Q: What chemical problem does this site on an Achromobacter recombinase pose for a nanobody?

A: Its helices and loops mix charged, aromatic and aliphatic side chains, so a binder must cover greasy patches while finding partners for the polar groups between them. All structures and outcomes here are computed, not measured.

Q: The target sequence is: MKGKPRTAVERRFHDLLCSVVGCAACRFGHSVVTHHVSVHHMRGRTRPGVQFFVLPLCAGHHQKGTGASWMKSVHEDKAEFVTRYGTQEHLLRLCVMFVLARGHNVPDAALCAAGIDPQVAAAALAMRQEGEGGAS

The starting nanobody is: QVQLVQSGGGLVQAGGSLRLSCAASVRLSSLRVVGWYRQAPGKQRELVADITGDGKTRYADSGKGRFTISRDNAKNTVYLQMNRLKPEDTAVYYCHALRFGYFISTAWGQGTQVTVSS

Backbone model:
């Protein structure tokens, strides 16, 4: 399992997060859409299933010293990041719920990683309305 | 649903001061972050300052040292004190709130014009 390339399923999930959500911190924390993102691994790269414990983040929210001076990246100051944007686990759940609500199914492993009950996922897929958070 | 009602703003000479207010329809303790953004004509909306539920502040460079964000929990109101205003501070200022629950809820205030004459 160590050193294996991403499966097609894992690659599709990552692409879906990056294209539909964009930066999770920008979208959910600032109501800003930013699609210049990279994949942040929440649990390192060696555990089984690690490719489903991921967040799409822009450079300023992902990497030390890469954004505007006010940005707090998850690698720079995790405690401050959590204070402002919520836990990484909560953000993953929001990302998965967001893509489901846009009519994109996700692998069962992603639901498991996000802690989402399949019945909740089915209800989210049935949603047609935009916009938790409602603004603009 | 969170509603934000803004007040303050207007026309002021360069070097002057204004205080913007943002009254929330819910207790401020239920809001994770409240912040001020601004948008000048033809420009992108940008963060000015924000404050967490436990009082931690953050300032963008544009107003650092001149602007102070604060909160009054008894009045459910967040303030932006703007001192030594410059013409480049001319913009519509928006209050923004973030609340966590099962889903994230966000709200914007209606906007307040600030115009700084030279």
């Amino acid at each position: 399992m160590k050193g294996k390339p991403r499966t097609a399923v894992e690659r599709r999930f990552h692409d879906l997060l990056c294209s539909v959500v964009g930066c999770a911190a920008c979208r959910f924390g600032h109501s800003v859409v930013t699609h210049h993102v990279s994949v942040h691994h929440m649990r390192g790269r060696t555990r089984p299933g690690v490719q489903f414990f991921v967040l799409p983040l822009c450079a300023g929210h992902h990497q030390k010293g890469t954004g505007a001076s006010w940005m707090k990246s998850v690698h720079e100051d995790k405690a401050e990041f959590v204070t402002r944007y919520g836990t990484q686990e909560h953000l993953l759940r929001l990302c998965v719920m967001f893509v489901l609500a846009r009519g994109h199914n996700v692998p069962d492993a992603a639901l498991c990683a996000a802690g989402i009950d399949p019945q909740v996922a089915a209800a989210a897929l049935a949603m047609r309305q935009e916009g938790e958070g409602g603004a603009s | 649903q969170v509603q934000l009602v803004q007040s303050g703003g207007g026309l002021v000479q360069a070097g002057g001061s204004l205080r913007l207010s943002c009254a929330a329809s819910v207790r401020l303790s239920s809001l994770r972050v409240v912040g001020w953004y601004r948008q000048a004509p033809g420009k992108q909306r940008e963060l000015v300052a924000d404050i967490t539920g436990d009082g931690k502040t953050r300032y963008a460079d544009s107003g650092k040292g001149r602007f102070t964000i604060s909160r009054d929990n008894a009045k459910n109101t967040v303030y932006l004190q703007m001192n030594r205003l410059k013409p480049e501070d001319t913009a519509v200022y928006y209050c923004h709130a973030l609340r966590f629950g099962y889903f994230i809820s966000t709200a914007w205030g209606q906007g307040t014009q600030v115009t700084v004459s030279s």

With residues numbered sequentially along each chain, is T52A+S105V predicted to leave binding intact?

A: No, it impairs predicted binding. The binder's Thr52, in CDR2, rests against target Thr83 and Arg84, while Ser105 in CDR3 has no stable partner. Alanine may leave a gap, but the variant has no reliable pose and neither mutation is tested alone.

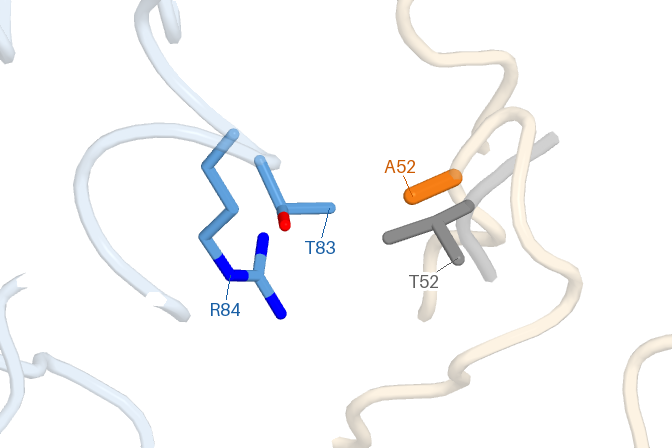
T52A beside Thr83 and Arg84, with the old side chain gray, the new one orange and target residues blue. In every panel, a dashed line is a polar contact in that particular model; only those that persist from model to model count as bonds in the text.

Q: What is the expected effect of R58Y+Y102E+T106Q?

A: It is expected to diminish binding greatly. The binder's Arg58, in CDR2, lies against target Trp70 and Arg84 and hydrogen-bonds to Tyr85 and the Trp70 backbone. Tyr102 and Thr106 in CDR3 only graze the target, so Arg58 is the main suspect, though the new pose is uncertain.

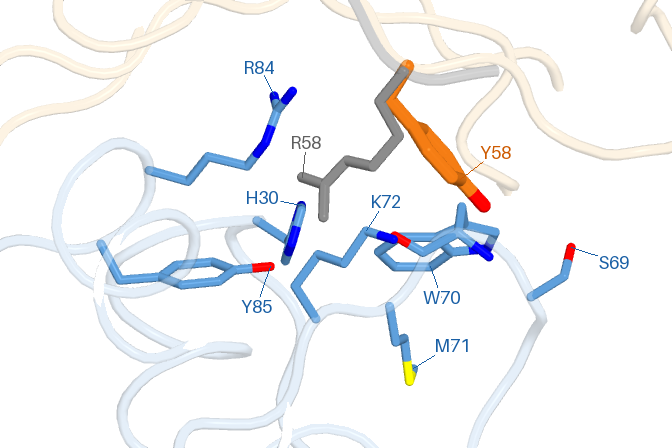
R58Y laid onto the parent's pose, near target Trp70, Arg84 and Tyr85.

Q: Identify the impact of R58Y alone.

A: Predicted binding strength falls sharply, again without a dependable pose. Arginine sits close to the like charge of target Arg84, yet its reach and multiple hydrogen-bond donors apparently outweigh that repulsion. A rigid tyrosine probably cannot reproduce this network.

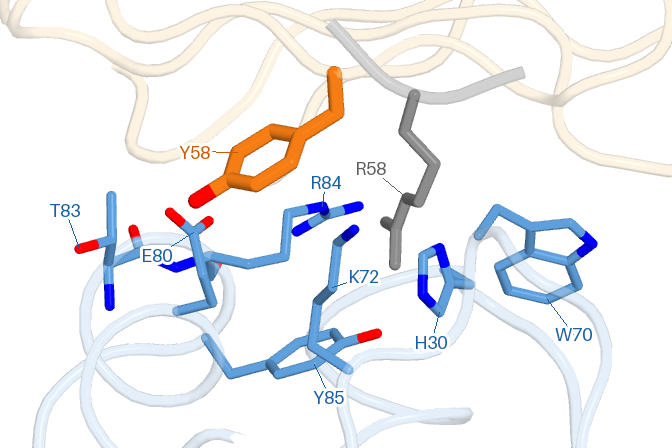
R58Y among target Trp70, Glu80, Arg84 and Tyr85.

Q: Is F100I+F103Y+I104A expected to keep, gain or lose binding?

A: It is likely to gain binding, and becomes the parent sequence. In CDR3, Ile100 retains phenylalanine's contacts with target Tyr85 and His90 but not Gly86. Tyr103 still meets Met97, and Ala104 keeps Leu94 while releasing Phe28. Smaller side chains may seat the loop better, but the contacts do not explain the gain or single out a mutation.

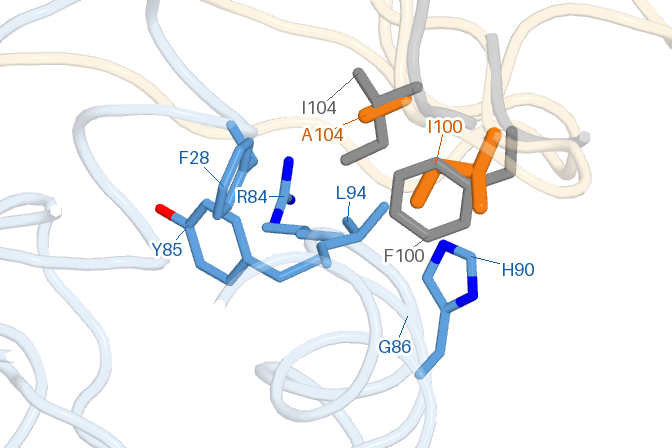
F100I and I104A near target Phe28, Tyr85, His90 and Leu94.

Q: Does D54N leave binding intact?

A: Yes, predicted binding is essentially untouched. The binder's Asp54, in CDR2, only brushes target Thr83, as does asparagine, so the charge seems unimportant. The parent sequence stays.

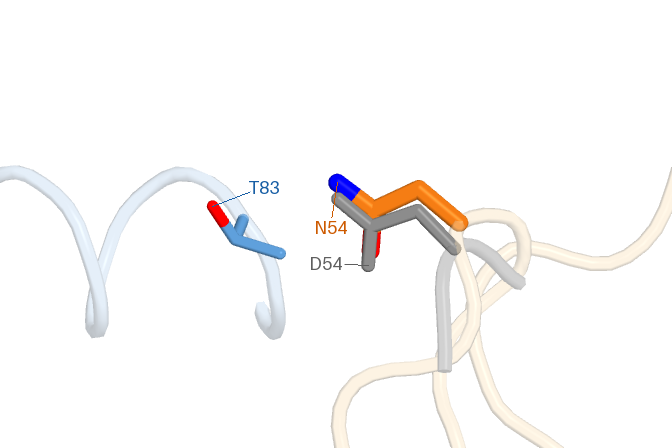
D54N beside target Thr83.

Q: What is the expected effect of D54A?

A: It is expected to have essentially no effect, and is not adopted. Alanine gives up even the light touch on target Thr83, suggesting that this position contributes little.

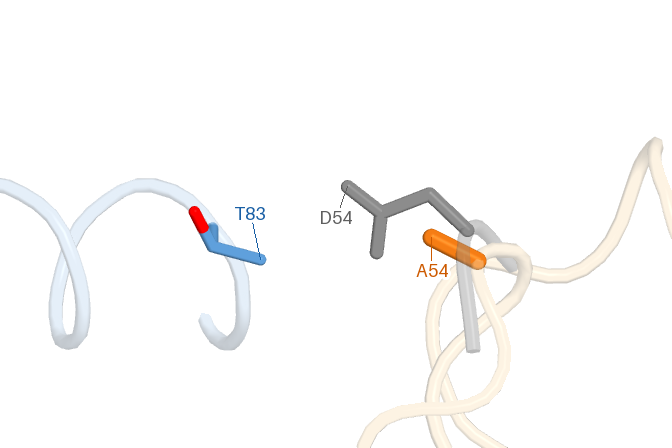
D54A near target Thr83.

Q: Identify the impact of Y59F+L98R.

A: Predicted binding strength decreases. The binder's Tyr59 in CDR2 skims target Trp70, and Leu98 in CDR3 lies against Gly29. Arginine could bury a charge where leucine fits snugly, but with no trustworthy pose, the lost tyrosine hydroxyl cannot be excluded.

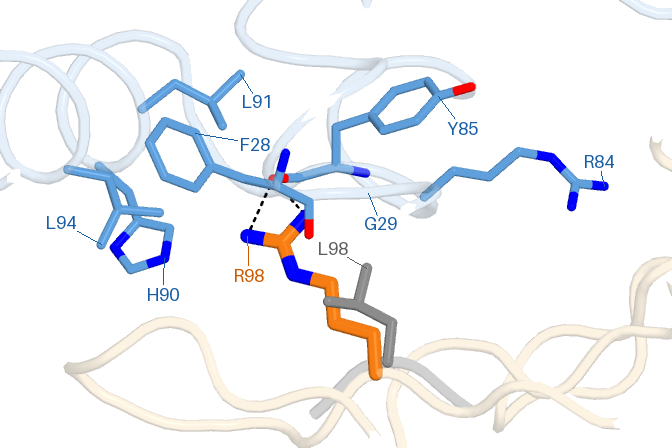
L98R near target Phe28, Gly29, Tyr85 and His90.

Q: Is T52V+Y59F expected to keep, gain or lose binding?

A: It is likely to lose much of its binding, and its pose is unresolved. Valine nearly matches threonine's shape, so the binder may need a hydroxyl beside target Thr83 and Arg84. However, Y59F, near target Trp70, appears in both this variant and the previous one and could contribute to both losses.

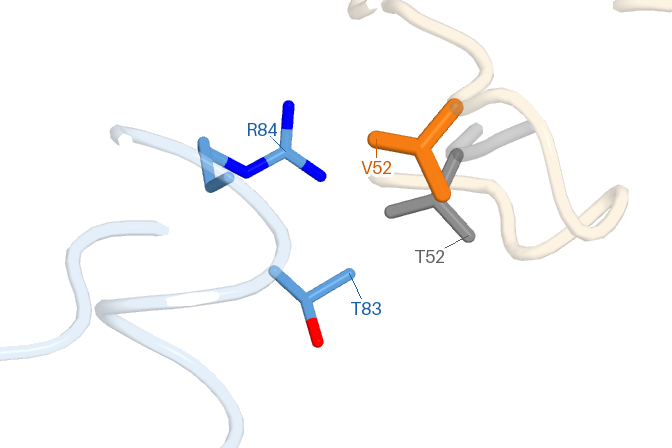
T52V beside target Thr83 and Arg84.

Q: Does G53Y+Y103F leave binding intact?

A: Yes, and it improves predicted binding, giving a new parent sequence. In CDR2, Tyr53 just reaches target Thr83, where glycine had no steady contact. Position 103 returns to phenylalanine, still against target Met97, whose nonpolar side chain may prefer a ring without a hydroxyl. Either mutation could be responsible.

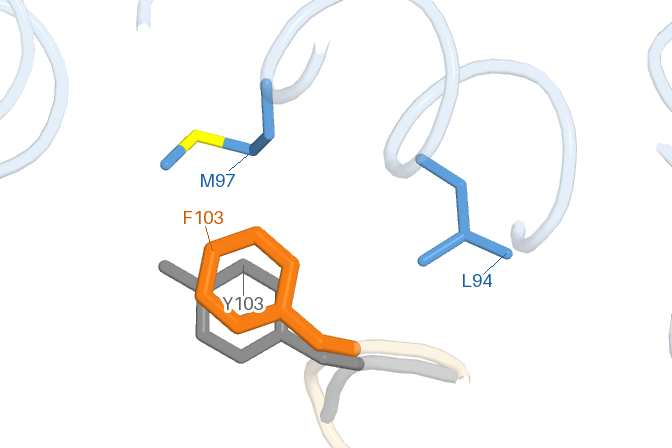
Y103F near target Leu94 and Met97.

Q: What is the expected effect of V33D+Y102I?

A: It is expected to diminish binding severely, leaving no convincing pose. The binder's Val33, in CDR1, presses against target Arg84, and Tyr102 now lies along Arg93, hydrogen-bonding to it through its own backbone. Aspartate might seem to suit Arg84, but the binder's Asp50 already supplies a salt bridge. Lost packing at either position could account for the drop.

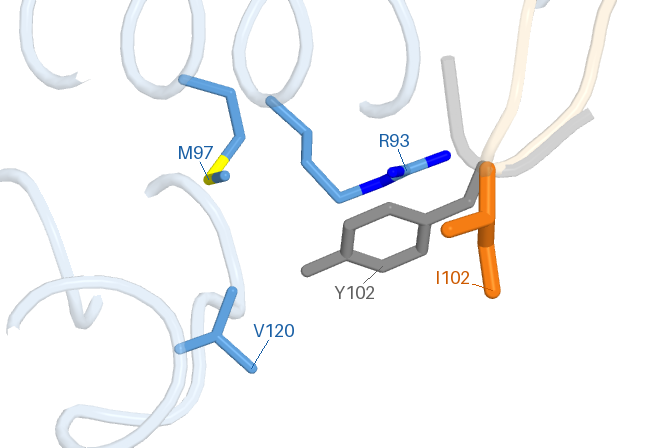
Y102I laid onto the parent's pose, near target Arg93, Met97 and Val120.

Q: Identify the impact of T57W.

A: Predicted binding strength drops steeply. The binder's Thr57 makes only glancing contact with target Arg84, and the variant cannot be placed reliably. The contacts offer little explanation, though a bulky indole might disturb CDR2 and neighboring Arg58.

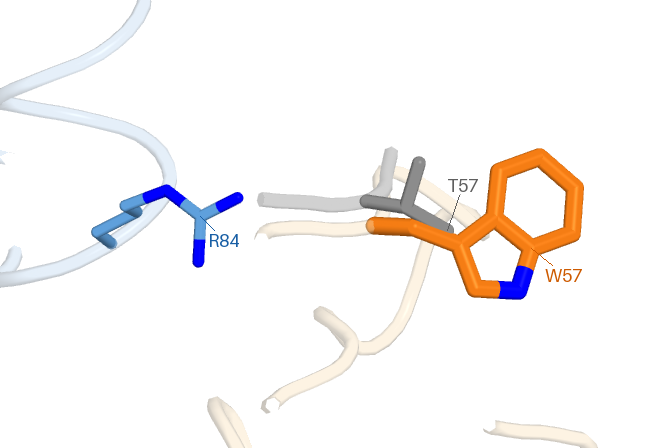
T57W near target Arg84.

Q: Is T52Y+A104W+T106A expected to keep, gain or lose binding?

A: It is likely to lose binding heavily, with no well-defined pose. In the parent, Thr52 meets target Thr83 and Arg84, Ala104 fits against Phe28 and Leu94, and Thr106 hydrogen-bonds to Ser31. The large rings may crowd these spaces, and alanine removes a hydroxyl, but the effects cannot be separated.

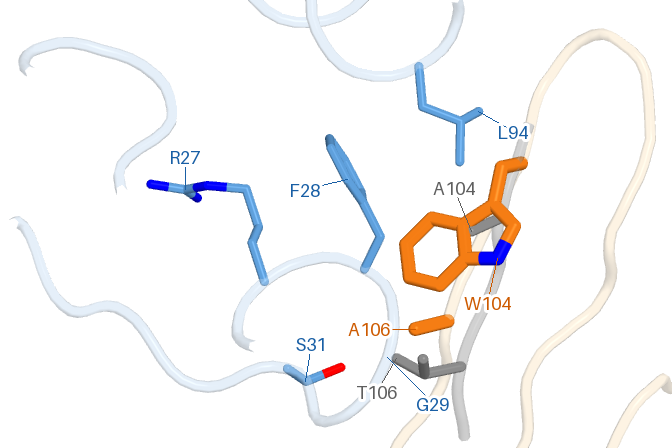
A104W and T106A near target Phe28, Ser31 and Leu94.

Q: Does G101W leave binding intact?

A: No, it impairs predicted binding. The binder's Gly101 lightly touches target His90 and Arg93. Tryptophan finds no lasting partner, and neighboring Tyr102 loses its packing on Arg93, suggesting that glycine helps shape CDR3.

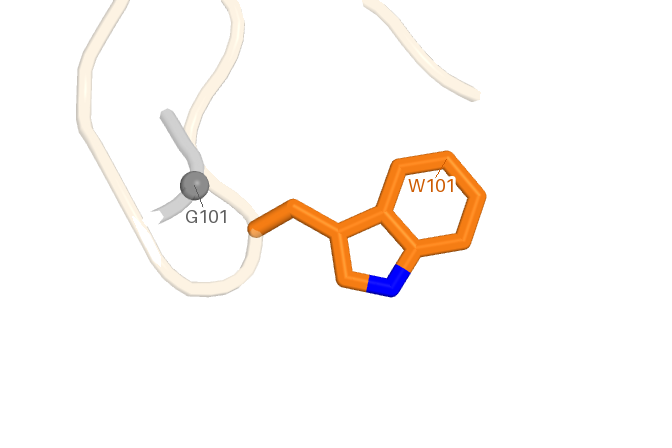
G101W, with no target residue close enough to be drawn.

Q: What is the expected effect of A104N?

A: It is expected to enhance binding greatly, and joins the parent sequence. Alanine offered only packing against target Phe28 and Leu94. Asparagine keeps the Leu94 contact and hydrogen-bonds to His90 and the Phe28 backbone. Its compact amide, both donor and acceptor, appears to satisfy polar groups within an otherwise greasy patch.

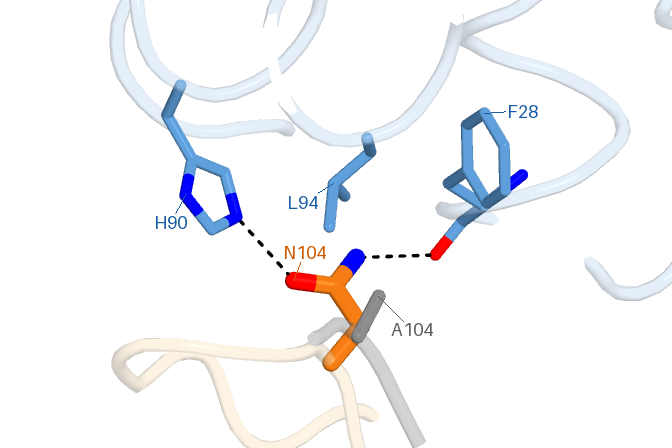
A104N among target Phe28, His90 and Leu94.

Q: Identify the impact of I100P.

A: Predicted binding strength decreases. Proline gives up isoleucine's packing on target Tyr85 and His90. The binder's Leu98 also leaves Gly29, and Asn104 loses both hydrogen bonds, so the constrained backbone probably reshapes CDR3. New contacts from binder Arg32 to Tyr85 and from the Gly101 backbone to His90 do not compensate.

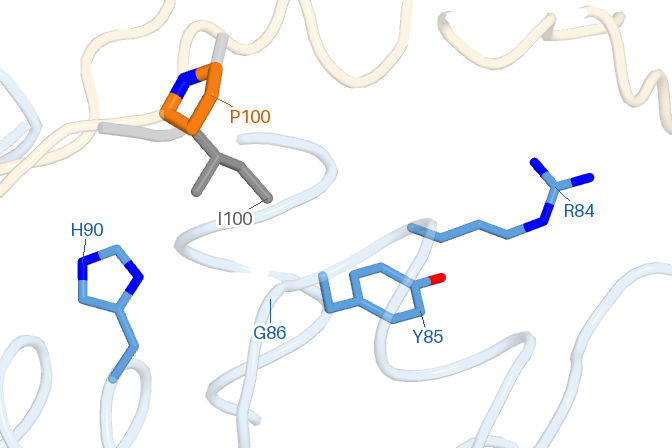
I100P near target Tyr85, Gly86 and His90.

Q: Is R58Y+Y102E expected to keep, gain or lose binding?

A: It is likely to lose binding by a wide margin. Tyr58 meets target Lys72 and Arg84 and hydrogen-bonds to Glu80, but abandons Trp70 and Tyr85. Glu102 leaves target Arg93 despite their opposite charges, merely grazing His90 and Leu94. The binder's Arg32 and Thr52 also slip off Arg84, and gains such as a salt bridge from binder Lys56 to Glu80 fall short.

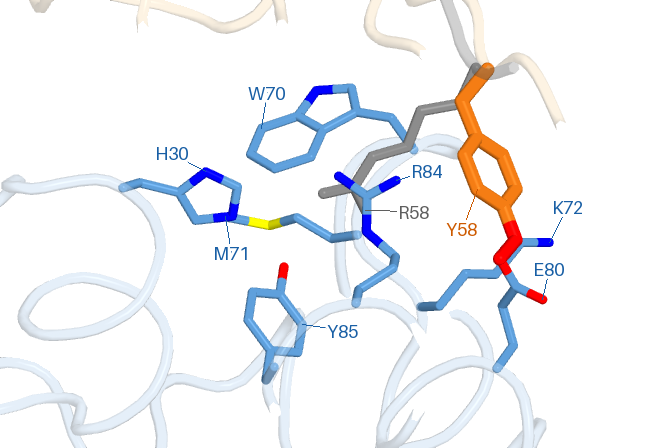
R58Y near target Trp70, Lys72, Glu80, Arg84 and Tyr85.

Q: Does R58Y+G101D leave binding intact?

A: No, it badly impairs predicted binding. Tyr58 again trades target Trp70 and Tyr85 for Lys72 and Glu80, while Asp101 brushes His90 and loses glycine's touch on Arg93. The binder's Thr52 leaves Arg84, Ile100 leaves Tyr85, and Arg32 loses a hydrogen bond to Thr83, with some new packing elsewhere. Given its earlier effect alone, R58Y is the likelier cause.

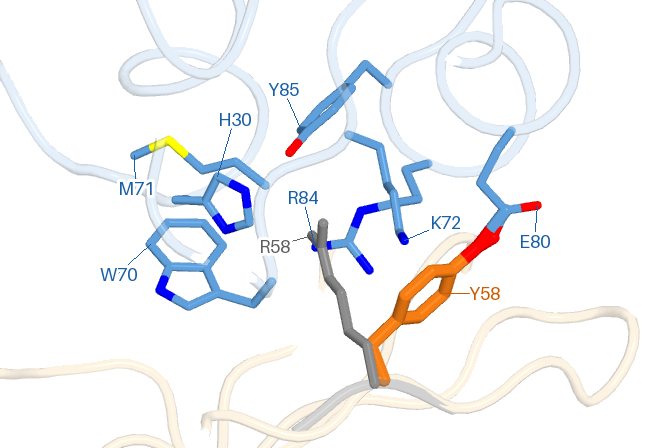
R58Y among target Trp70, Lys72, Glu80, Arg84 and Tyr85.

Q: Which design ranks best overall?

A: It differs from the start by G53Y+F100I+I104N, with a confident modelled interface and much better predicted binding. Its sequence is: QVQLVQSGGGLVQAGGSLRLSCAASVRLSSLRVVGWYRQAPGKQRELVADITYDGKTRYADSGKGRFTISRDNAKNTVYLQMNRLKPEDTAVYYCHALRIGYFNSTAWGQGTQVTVSS

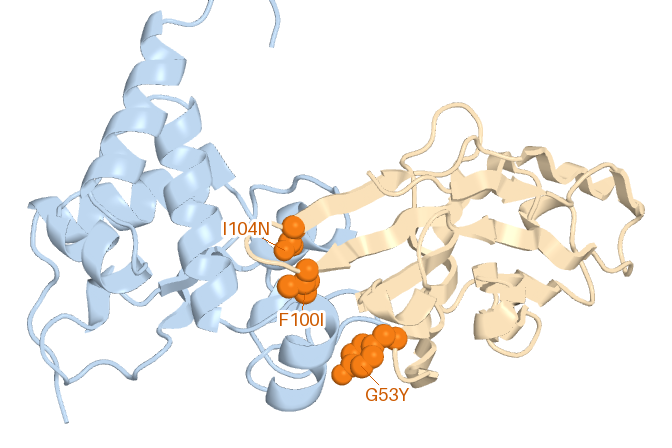
The final complex, with the target pale blue, the binder pale orange and side chains that differ from the start as orange spheres.

Q: What does this target want from a binder?

A: The predictions favor surrounding target Arg84 with the binder's Arg32, Val33, Thr52 and salt-bridging Asp50, while Arg58 hydrogen-bonds to Trp70 and Tyr85. In CDR3, they favor nonpolar Leu98, Ile100 and Phe103 against target Gly29, Tyr85 and Met97 respectively, Tyr102 along Arg93, and a small amide at 104 linking His90 to the Phe28 backbone. Hydrogen bonds from binder Tyr37, Asp61, His96 and Thr106 to target His30, Ser69 and Ser31 complete the interface.

The clearest evidence supports Arg58 and Asn104, while binder position 54 tolerates asparagine or alanine. The predictions argue against tyrosine at 58, tryptophan at 57 or 101, and proline at 100. Replacing Thr52 or placing charges at 33, 98 or 102 also looks unfavorable, though that evidence comes only from combined mutations.